The target was a nicotinamidase-related amidase from Bacteroidota.

Target sequence: MSNSCIVVIDPQKDFISESGNYAGRHNGIRQMLDAKEKINGLVHSVNKNHVIIVTSDYKKDQFGTGLSICIPGTEGHETDIDVDPAYTFMTKTQHSCFSSAGFIHHLKRNDIKRLLLCGFLAEYCVMQTALDALRLGYEVVLIQDSIGTGDDVQHRKEQMLISLKEQGAAVQNSFA

Starting binder sequence: MKVSEEELKEVKEKLKKLGFEYSSQFSAGLKTEPGKPVNVDDLTAEQLYKAFKFQLPYLGPDNSPEYEELVKEFIKKYEK

Predicted complex (target, then binder):
């Protein structure tokens, strides 16, 4: 924990369950299911106090896409990865994890300098968190096989990885 | 002036009707406070252009046709 943490972004049923609202609107979530399995391997392979789980509390149609997702009190809001009560849990209400004051406080209080990012969706919450982290001077590592988006928009993941690498993020695979 | 103030106002009103009045979706590529959504009314034409250009390679099936057309038309007009 001296200066790194793993940030798992939005591992919620609405994104990564075949019965979730994302799968109901998009043409396949196989890559996201593969990323979920990599995330499970990763969180089991590290010290539990290095894991931060960030979940979203969204409102109906919050982003103007016609897709309502991760609404508190619904099944789709629940996490859908292997979780441990010893992990750190944070909530956010916007795309970036930096919209969470608790997240910001946790990073500063623990003198965290390096973020290993995984989770969903590559081109939204993960990308915006990475951009904010780089701007704030954090070292950013994208765990690419543990980052997911819809099968029908994989070009967005490719573009976000290229863009973030050009801006100084490192890209690697998981160790699981 | 590549985009008039009246044209800019029309685009902003359409964005608000689509739910983008106060949205983090425009913060990428702008020098705004990290984690804070952007109020579309505060954007200059140049800032909106930069935000739309940043989003262009990410447009896809989860965007409404109205939003995609708005983005593409604004970029085309601004670049002329």
């Amino acid at each position: 924990m001296s200066n790194s943490c793993i940030v798992v972004i939005d591992p919620q049923k609405d994104f990564i369950s075949e019965s979730g609202n994302y799968a109901g609107r998009h043409n396949g979530i196989r890559q996201m299911l593969d990323a979920k399995e990599k995330i499970n391997g990763l969180v089991h392979s590290v010290n539990k106090n290095h894991v931060i789980i960030v979940t979203s509390d969204y409102k109906k149609d919050q982003f103007g896409t016609g897709l309502s997702i991760c609404i508190p009190g619904t099944e789709g809001h629940e996490t859908d990865i292997d979780v441990d009560p010893a992990y750190t849990f944070m909530t956010k209400t916007q795309h970036s994890c930096f919209s969470s004051a608790g997240f910001i406080h946790h990073l500063k209080r623990n003198d965290i300098k390096r973020l290993l990012l995984c989770g969903f969706l590559a081109e939204y919450c993960v990308m915006q968190t990475a951009l904010d982290a780089l701007r704030l001077g954090y070292e950013v590592v994208l765990i690419q096989d543990s980052i997911g988006t819809g099968d029908d928009v994989q070009h967005r993941k490719e573009q976000m990885l290229i863009s973030l690498k050009e801006q100084g993020a490192a890209v690697q695979n998981s160790f699981a | 002036m590549k985009v008039s103030e009246e044209e800019l106002k029309e685009v902003k009103e359409k964005l608000k009707k689509l739910g983008f009045e106060y949205s983090s979706q425009f913060s990428a590529g702008l020098k705004t406070e990290p984690g804070k959504p952007v109020n579309v009314d505060d954007l200059t034409a140049e800032q909106l252009y930069k935000a739309f250009k940043f989003q262009l390679p990410y447009l896809g099936p989860d965007n409404s046709p109205e939003y995609e057309e708005l983005v593409k038309e604004f970029i085309k007009k601004y670049e002329k």

All structures and binding effects described here come from computation rather than measurement.

The first design, Y58V, was predicted to be a much worse binder than the starting sequence, which served as the reference. Y58, in the binder's third helix, had rested against target E123, M127, R156 and Q159, with a backbone hydrogen bond to R156. The variant could not be placed reliably on the target. Valine is short and less suited to helices, and probably could not span this surface.

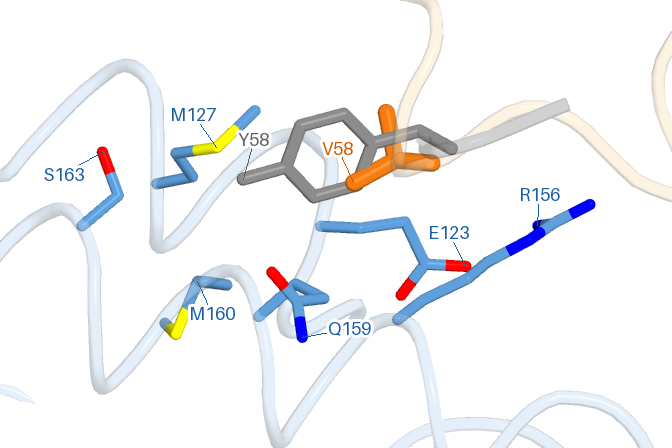
Y58V near target E123, M127, R156 and Q159, with the old side chain gray, the new one orange and target residues blue. Each close-up shows one of several predicted models, with close polar atoms joined by dashes; the description keeps to bonds found in a majority of the models.

For P34V+F54V, predicted affinity declined sharply, and no dependable binding mode emerged. Binder loop residue P34 had lain against target D132 and L136, and F54, in the third helix, against target M127. Lost loop rigidity or reduced hydrophobic cover of the methionine could have been responsible.

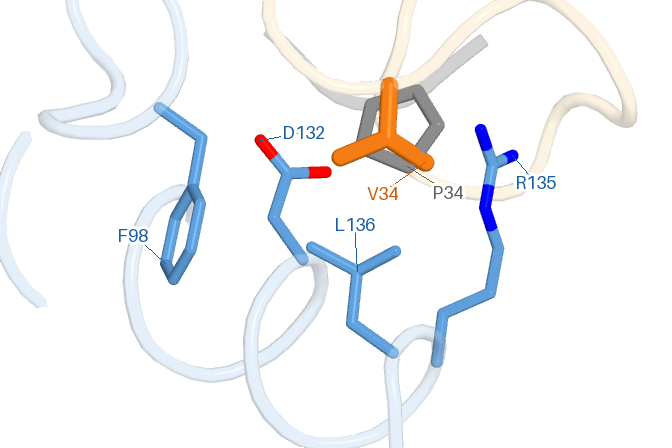
P34V near target F98, D132, R135 and L136.

The P57F variant was predicted to gain affinity. In the binder's third helix, proline had contacted only target Q159, whereas phenylalanine also reached E123 and R156. Binder S24 gained hydrogen bonds with target Q94 and H95, although binder Y58 lost its packing with M127, R156 and Q159. The larger ring, and perhaps a more regular helix without proline, may explain the gain. This design became the reference.

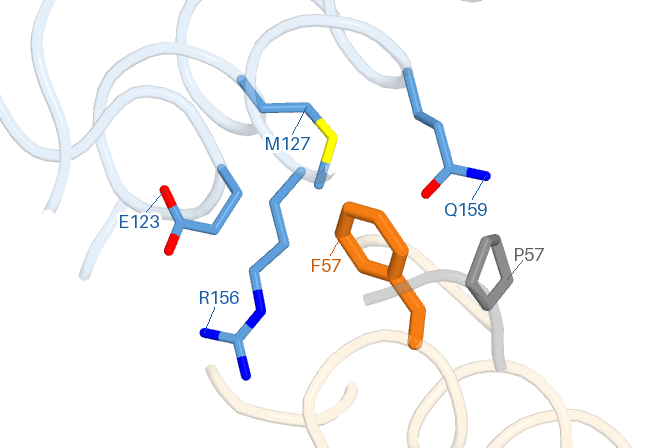
P57F near target E123, M127, R156 and Q159.

The computed outcome for P34M+G60D, relative to the new reference, was a large loss. Binder P34 had nestled against target D132, R135 and L136, while binder G60 had no persistent contact. The variant's position was unresolved. Both substitutions removed residues with distinctive backbone geometry, so either loop may have changed shape.

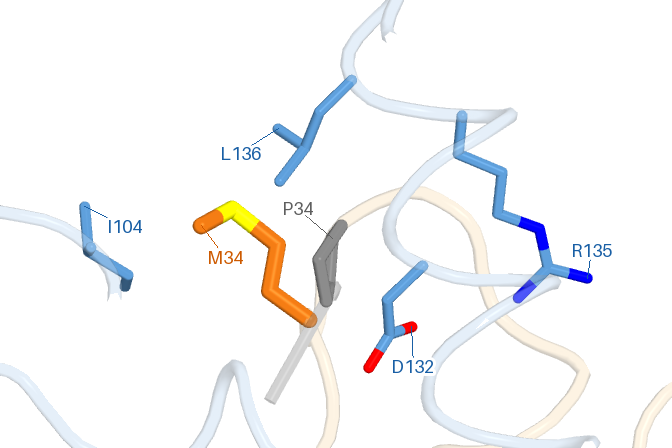
P34M near target I104, D132, R135 and L136.

With P34K+G35I, the binder was expected to fall far short of the reference, and it had no well-defined placement. Beside P34, binder G35 had formed a backbone hydrogen bond to target D132. Lysine might in principle pair with that aspartate, but replacing proline and glycine together may have distorted the turn that presented this bond.

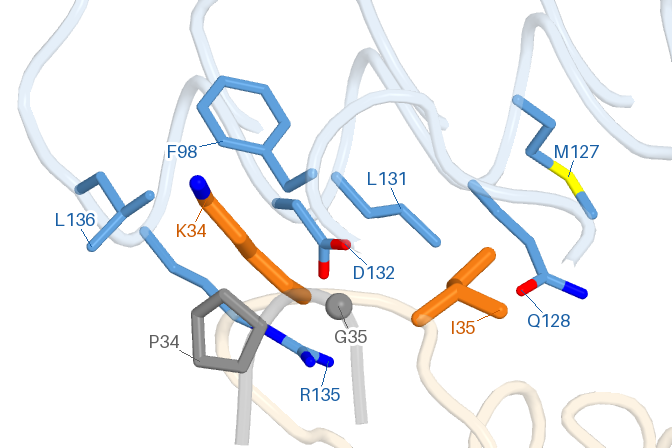
P34K+G35I, overlaid on the reference pose, near target F98, D132, R135 and L136.

Y58F was scored as a much worse predicted binder. In the reference, binder Y58 lay against target E123 and Y124, with a side-chain hydrogen bond to the E123 backbone and a backbone bond to R156. Phenylalanine retains the ring and lacks only the hydroxyl, yet the complex could no longer be modelled reliably. This implicated the hydroxyl as a polar anchor, one that valine had also lacked.

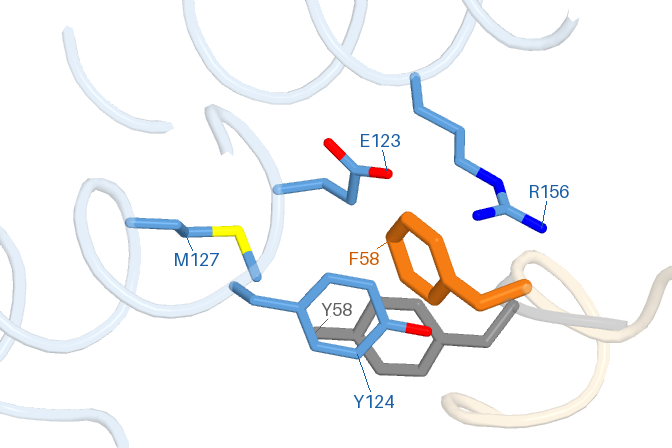
Y58F, overlaid on the reference pose, near target E123, Y124, M127 and R156.

For Y58F+P61L, computed affinity dropped steeply, with no clear binding mode. Binder loop residue P61 had contacted target H26 and made a backbone hydrogen bond to R25. Because Y58F alone had been as disruptive in kind, the effect of leucine could not be judged.

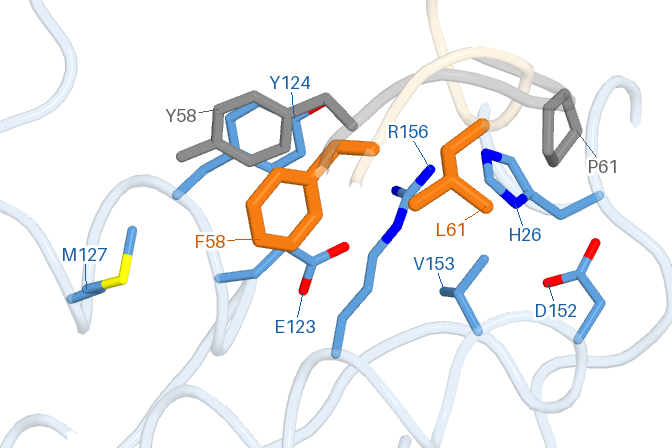
Y58F+P61L, overlaid on the reference pose, near target H26, E123, Y124 and R156.

The P34R+P61E variant was predicted to lose much of its affinity, and its placement was uncertain. It replaced binder prolines at separate patches, one against target D132, R135 and L136, the other against R25 and H26. Each new charge had a possible partner nearby, but any attraction may have been outweighed by looser loops.

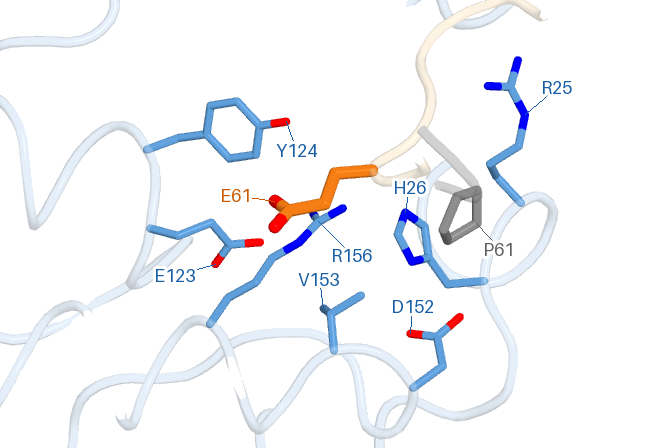
P61E, overlaid on the reference pose, near target R25, H26, D152 and R156.

For S27F+D62E, the modelled outcome was a heavy loss against the reference. S27, in the binder's second helix, had only grazed target Q128. Binder D62 had contacted target H26, hydrogen-bonded to Y124 and formed a salt bridge with R156. No trustworthy complex was obtained. A bulky ring may have crowded Q128, or the longer acid may have misaligned the polar network.

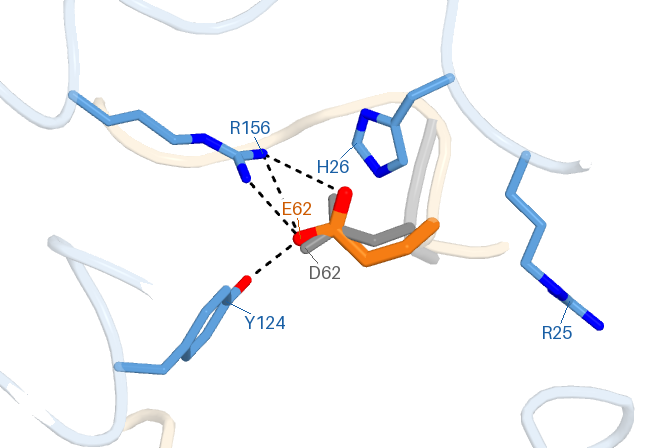
D62E near target R25, H26, Y124 and R156.

With P37A+Q47E included, the binder was predicted to outperform the reference by a wide margin. Binder A37 kept the loop's contact with target Q94, and position 47, in the third helix, had no lasting contact before or after. Elsewhere, binder L18 gained a backbone-to-backbone hydrogen bond with target T65. The local contacts did not explain so large a gain, and neither substitution was tested alone. Both were carried into the new reference.

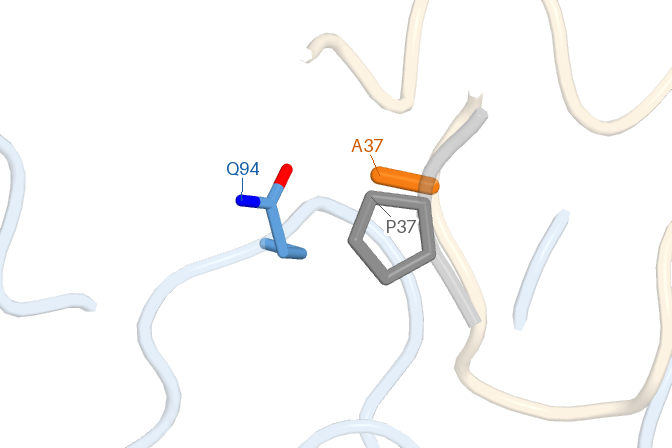
P37A beside target Q94.

Y58F+L59Q was rated as probably a far weaker binder. L59, in the binder's third helix, had made a backbone hydrogen bond to target R156, and Y58 had still been bonded to the target E123 backbone. The variant found no credible binding position. Loss of the hydroxyl could account for this, leaving the effect of glutamine unknown.

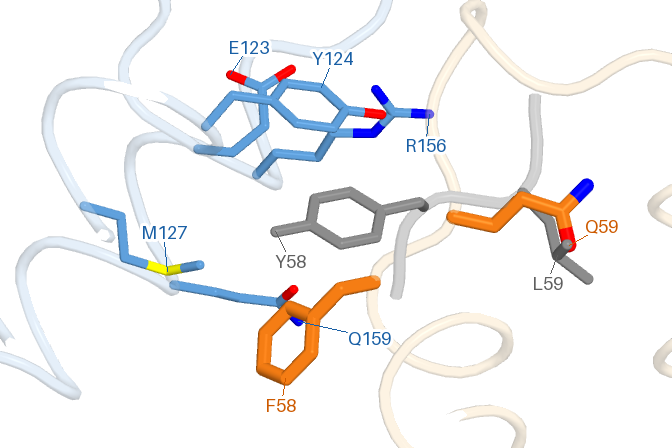
Y58F+L59Q, overlaid on the reference pose, near target E123, Y124, R156 and Q159.

For L18Q+Y58F, predicted affinity fell substantially, and the binding mode was again undefined. L18, in the binder's first helix, had bonded to target T65 through its backbone, which glutamine could in principle also do. The missing Y58 hydroxyl was therefore the likelier cause.

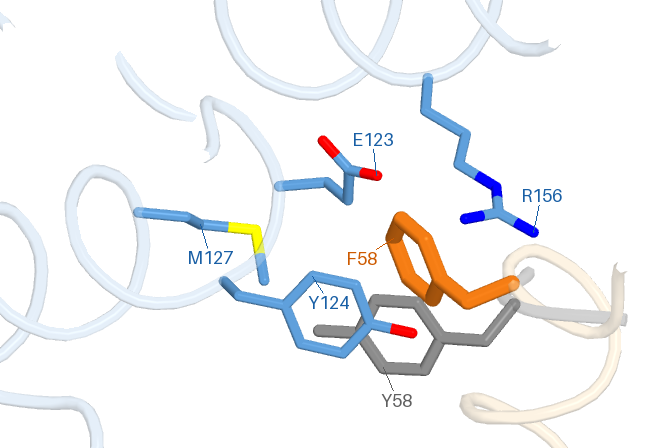
Y58F, overlaid on the reference pose, near target E123, Y124, M127 and R156.

The Y58F+N63H variant was expected to lose considerable affinity. Binder loop residue N63 had made no consistent target contact, and the variant could not be positioned with confidence. Histidine evidently did not make up for removing the hydrogen bond from Y58 to target E123.

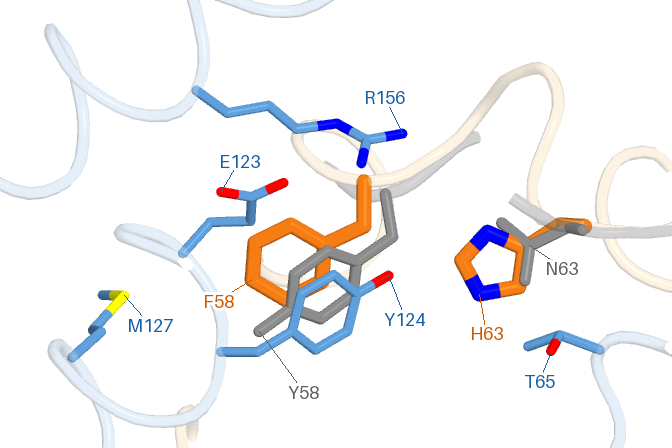
Y58F+N63H near target T65, E123, Y124 and R156.

The predicted outcome for L18Q+L59Q, compared with the reference, was a gain. Binder Q18 lost the backbone bond to target T65 and only brushed target D61, G64 and T65. Binder Q59 kept its backbone bond to R156, added another to Y124, lay against E123 and Y124, and hydrogen-bonded through its side chain to the E123 backbone. Binder Y58 gave up that same partner, instead bonding to target S163 and settling against M127 and Q159, while binder F57 lost contact with E123 and R156.

The contacts pointed to Q59 as the main contributor, although it was not tested alone. Each substitution had previously appeared only alongside Y58F, which may have masked any benefit. This design became the reference.

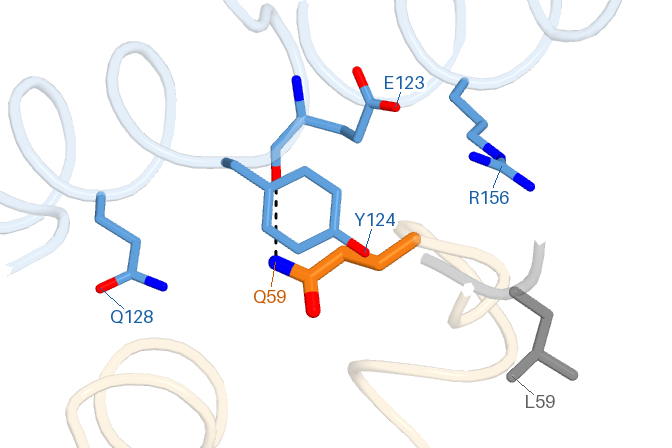
L59Q near target E123, Y124, Q128 and R156, with the earlier binder overlaid on the new pose.

With F57H+G60D, the binder was predicted to trail the reference by far, and no reliable complex formed in the model. Binder F57 had rested on target Q159, and binder G60 had lightly touched R156. Histidine offers less hydrophobic surface, and aspartate may have strained a turn suited to glycine. G60D had now appeared in two unfavorable designs, but never by itself.

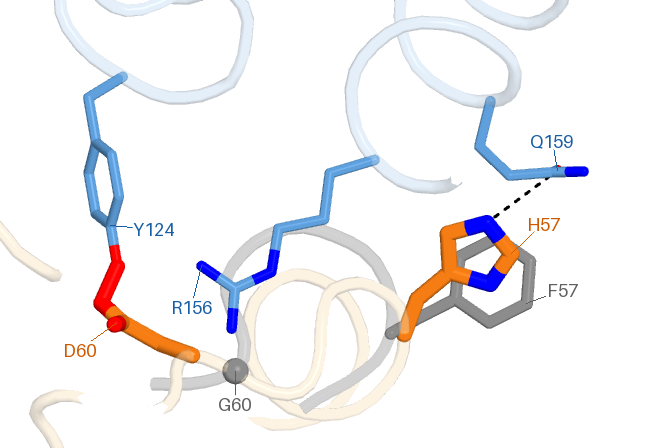
F57H+G60D near target Y124, R156 and Q159.

Q59R was judged a probably weaker binder. Arginine kept the packing with target E123 and Y124 and the bonds to the E123 backbone and R156, but lost the backbone bond to Y124. Binder D62 gained a bond to Y124 but came close to the like-charged E123, and binder N63 lost its backbone bond to target R25. The longer side chain formed no salt bridge with E123 and apparently displaced the following loop.

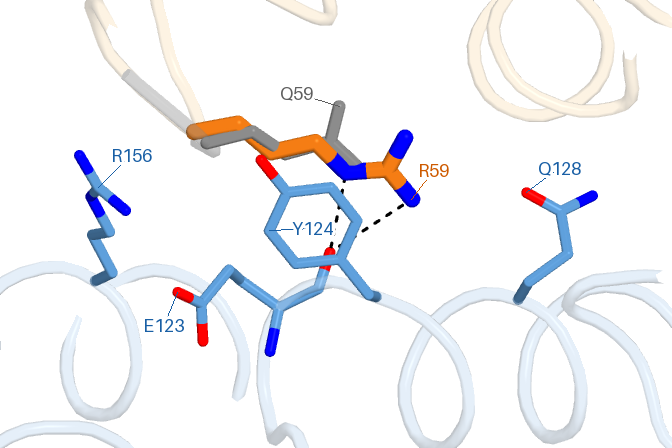
Q59R near target E123, Y124, Q128 and R156.

For N63T, modelled affinity declined. In the reference, binder N63 had made a backbone hydrogen bond to target R25 and a side-chain bond to the backbone of target F63. Threonine retained only the former, probably because its hydroxyl could not reach as far as the amide. A new backbone bond from binder G60 to target Y124 did not compensate.

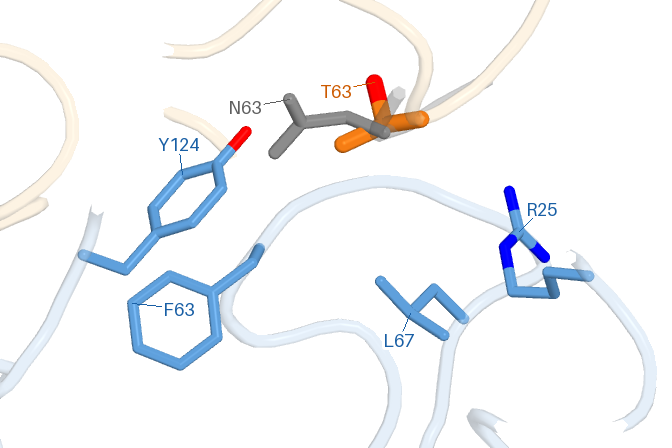
N63T near target R25, F63, L67 and Y124.

The best design overall carried L18Q+P37A+Q47E+P57F+L59Q. It was predicted to bind far better than the starting sequence, with a confidently modelled interface.

Final binder sequence: MKVSEEELKEVKEKLKKQGFEYSSQFSAGLKTEPGKAVNVDDLTAEELYKAFKFQLFYQGPDNSPEYEELVKEFIKKYEK

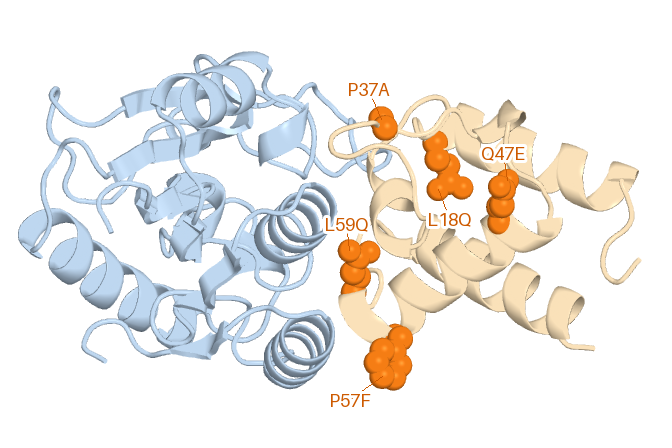
The final complex, with the target pale blue, the binder pale orange and side chains that differ from the start as orange spheres.

The predictions favored a binder whose third helix covered target M127 and Q159 with aromatic residues, F54, F57 and Y58, and supplied hydrogen bonds alongside them. Position 58 called for tyrosine, whose hydroxyl finally engaged target S163. Position 59 favored glutamine over arginine beside target E123 and Y124. In the following loop, D62 paired with target R156 and H26, and asparagine at 63 reached the target F63 backbone where threonine did not.

Elsewhere, binder F20 covered target F63 and G64, S24 bonded to Q94 and H95, and the loop holding T32, P34 and G35 fitted against D132, R135 and L136. Alanine at 37 and glutamate at 47 were favored as a pair, for unclear reasons. The clearest change to avoid was removing the Y58 hydroxyl. Designs that replaced F54, F57, P34, G35, G60, P61 or D62 were also disfavored, although those substitutions were tested only in combination.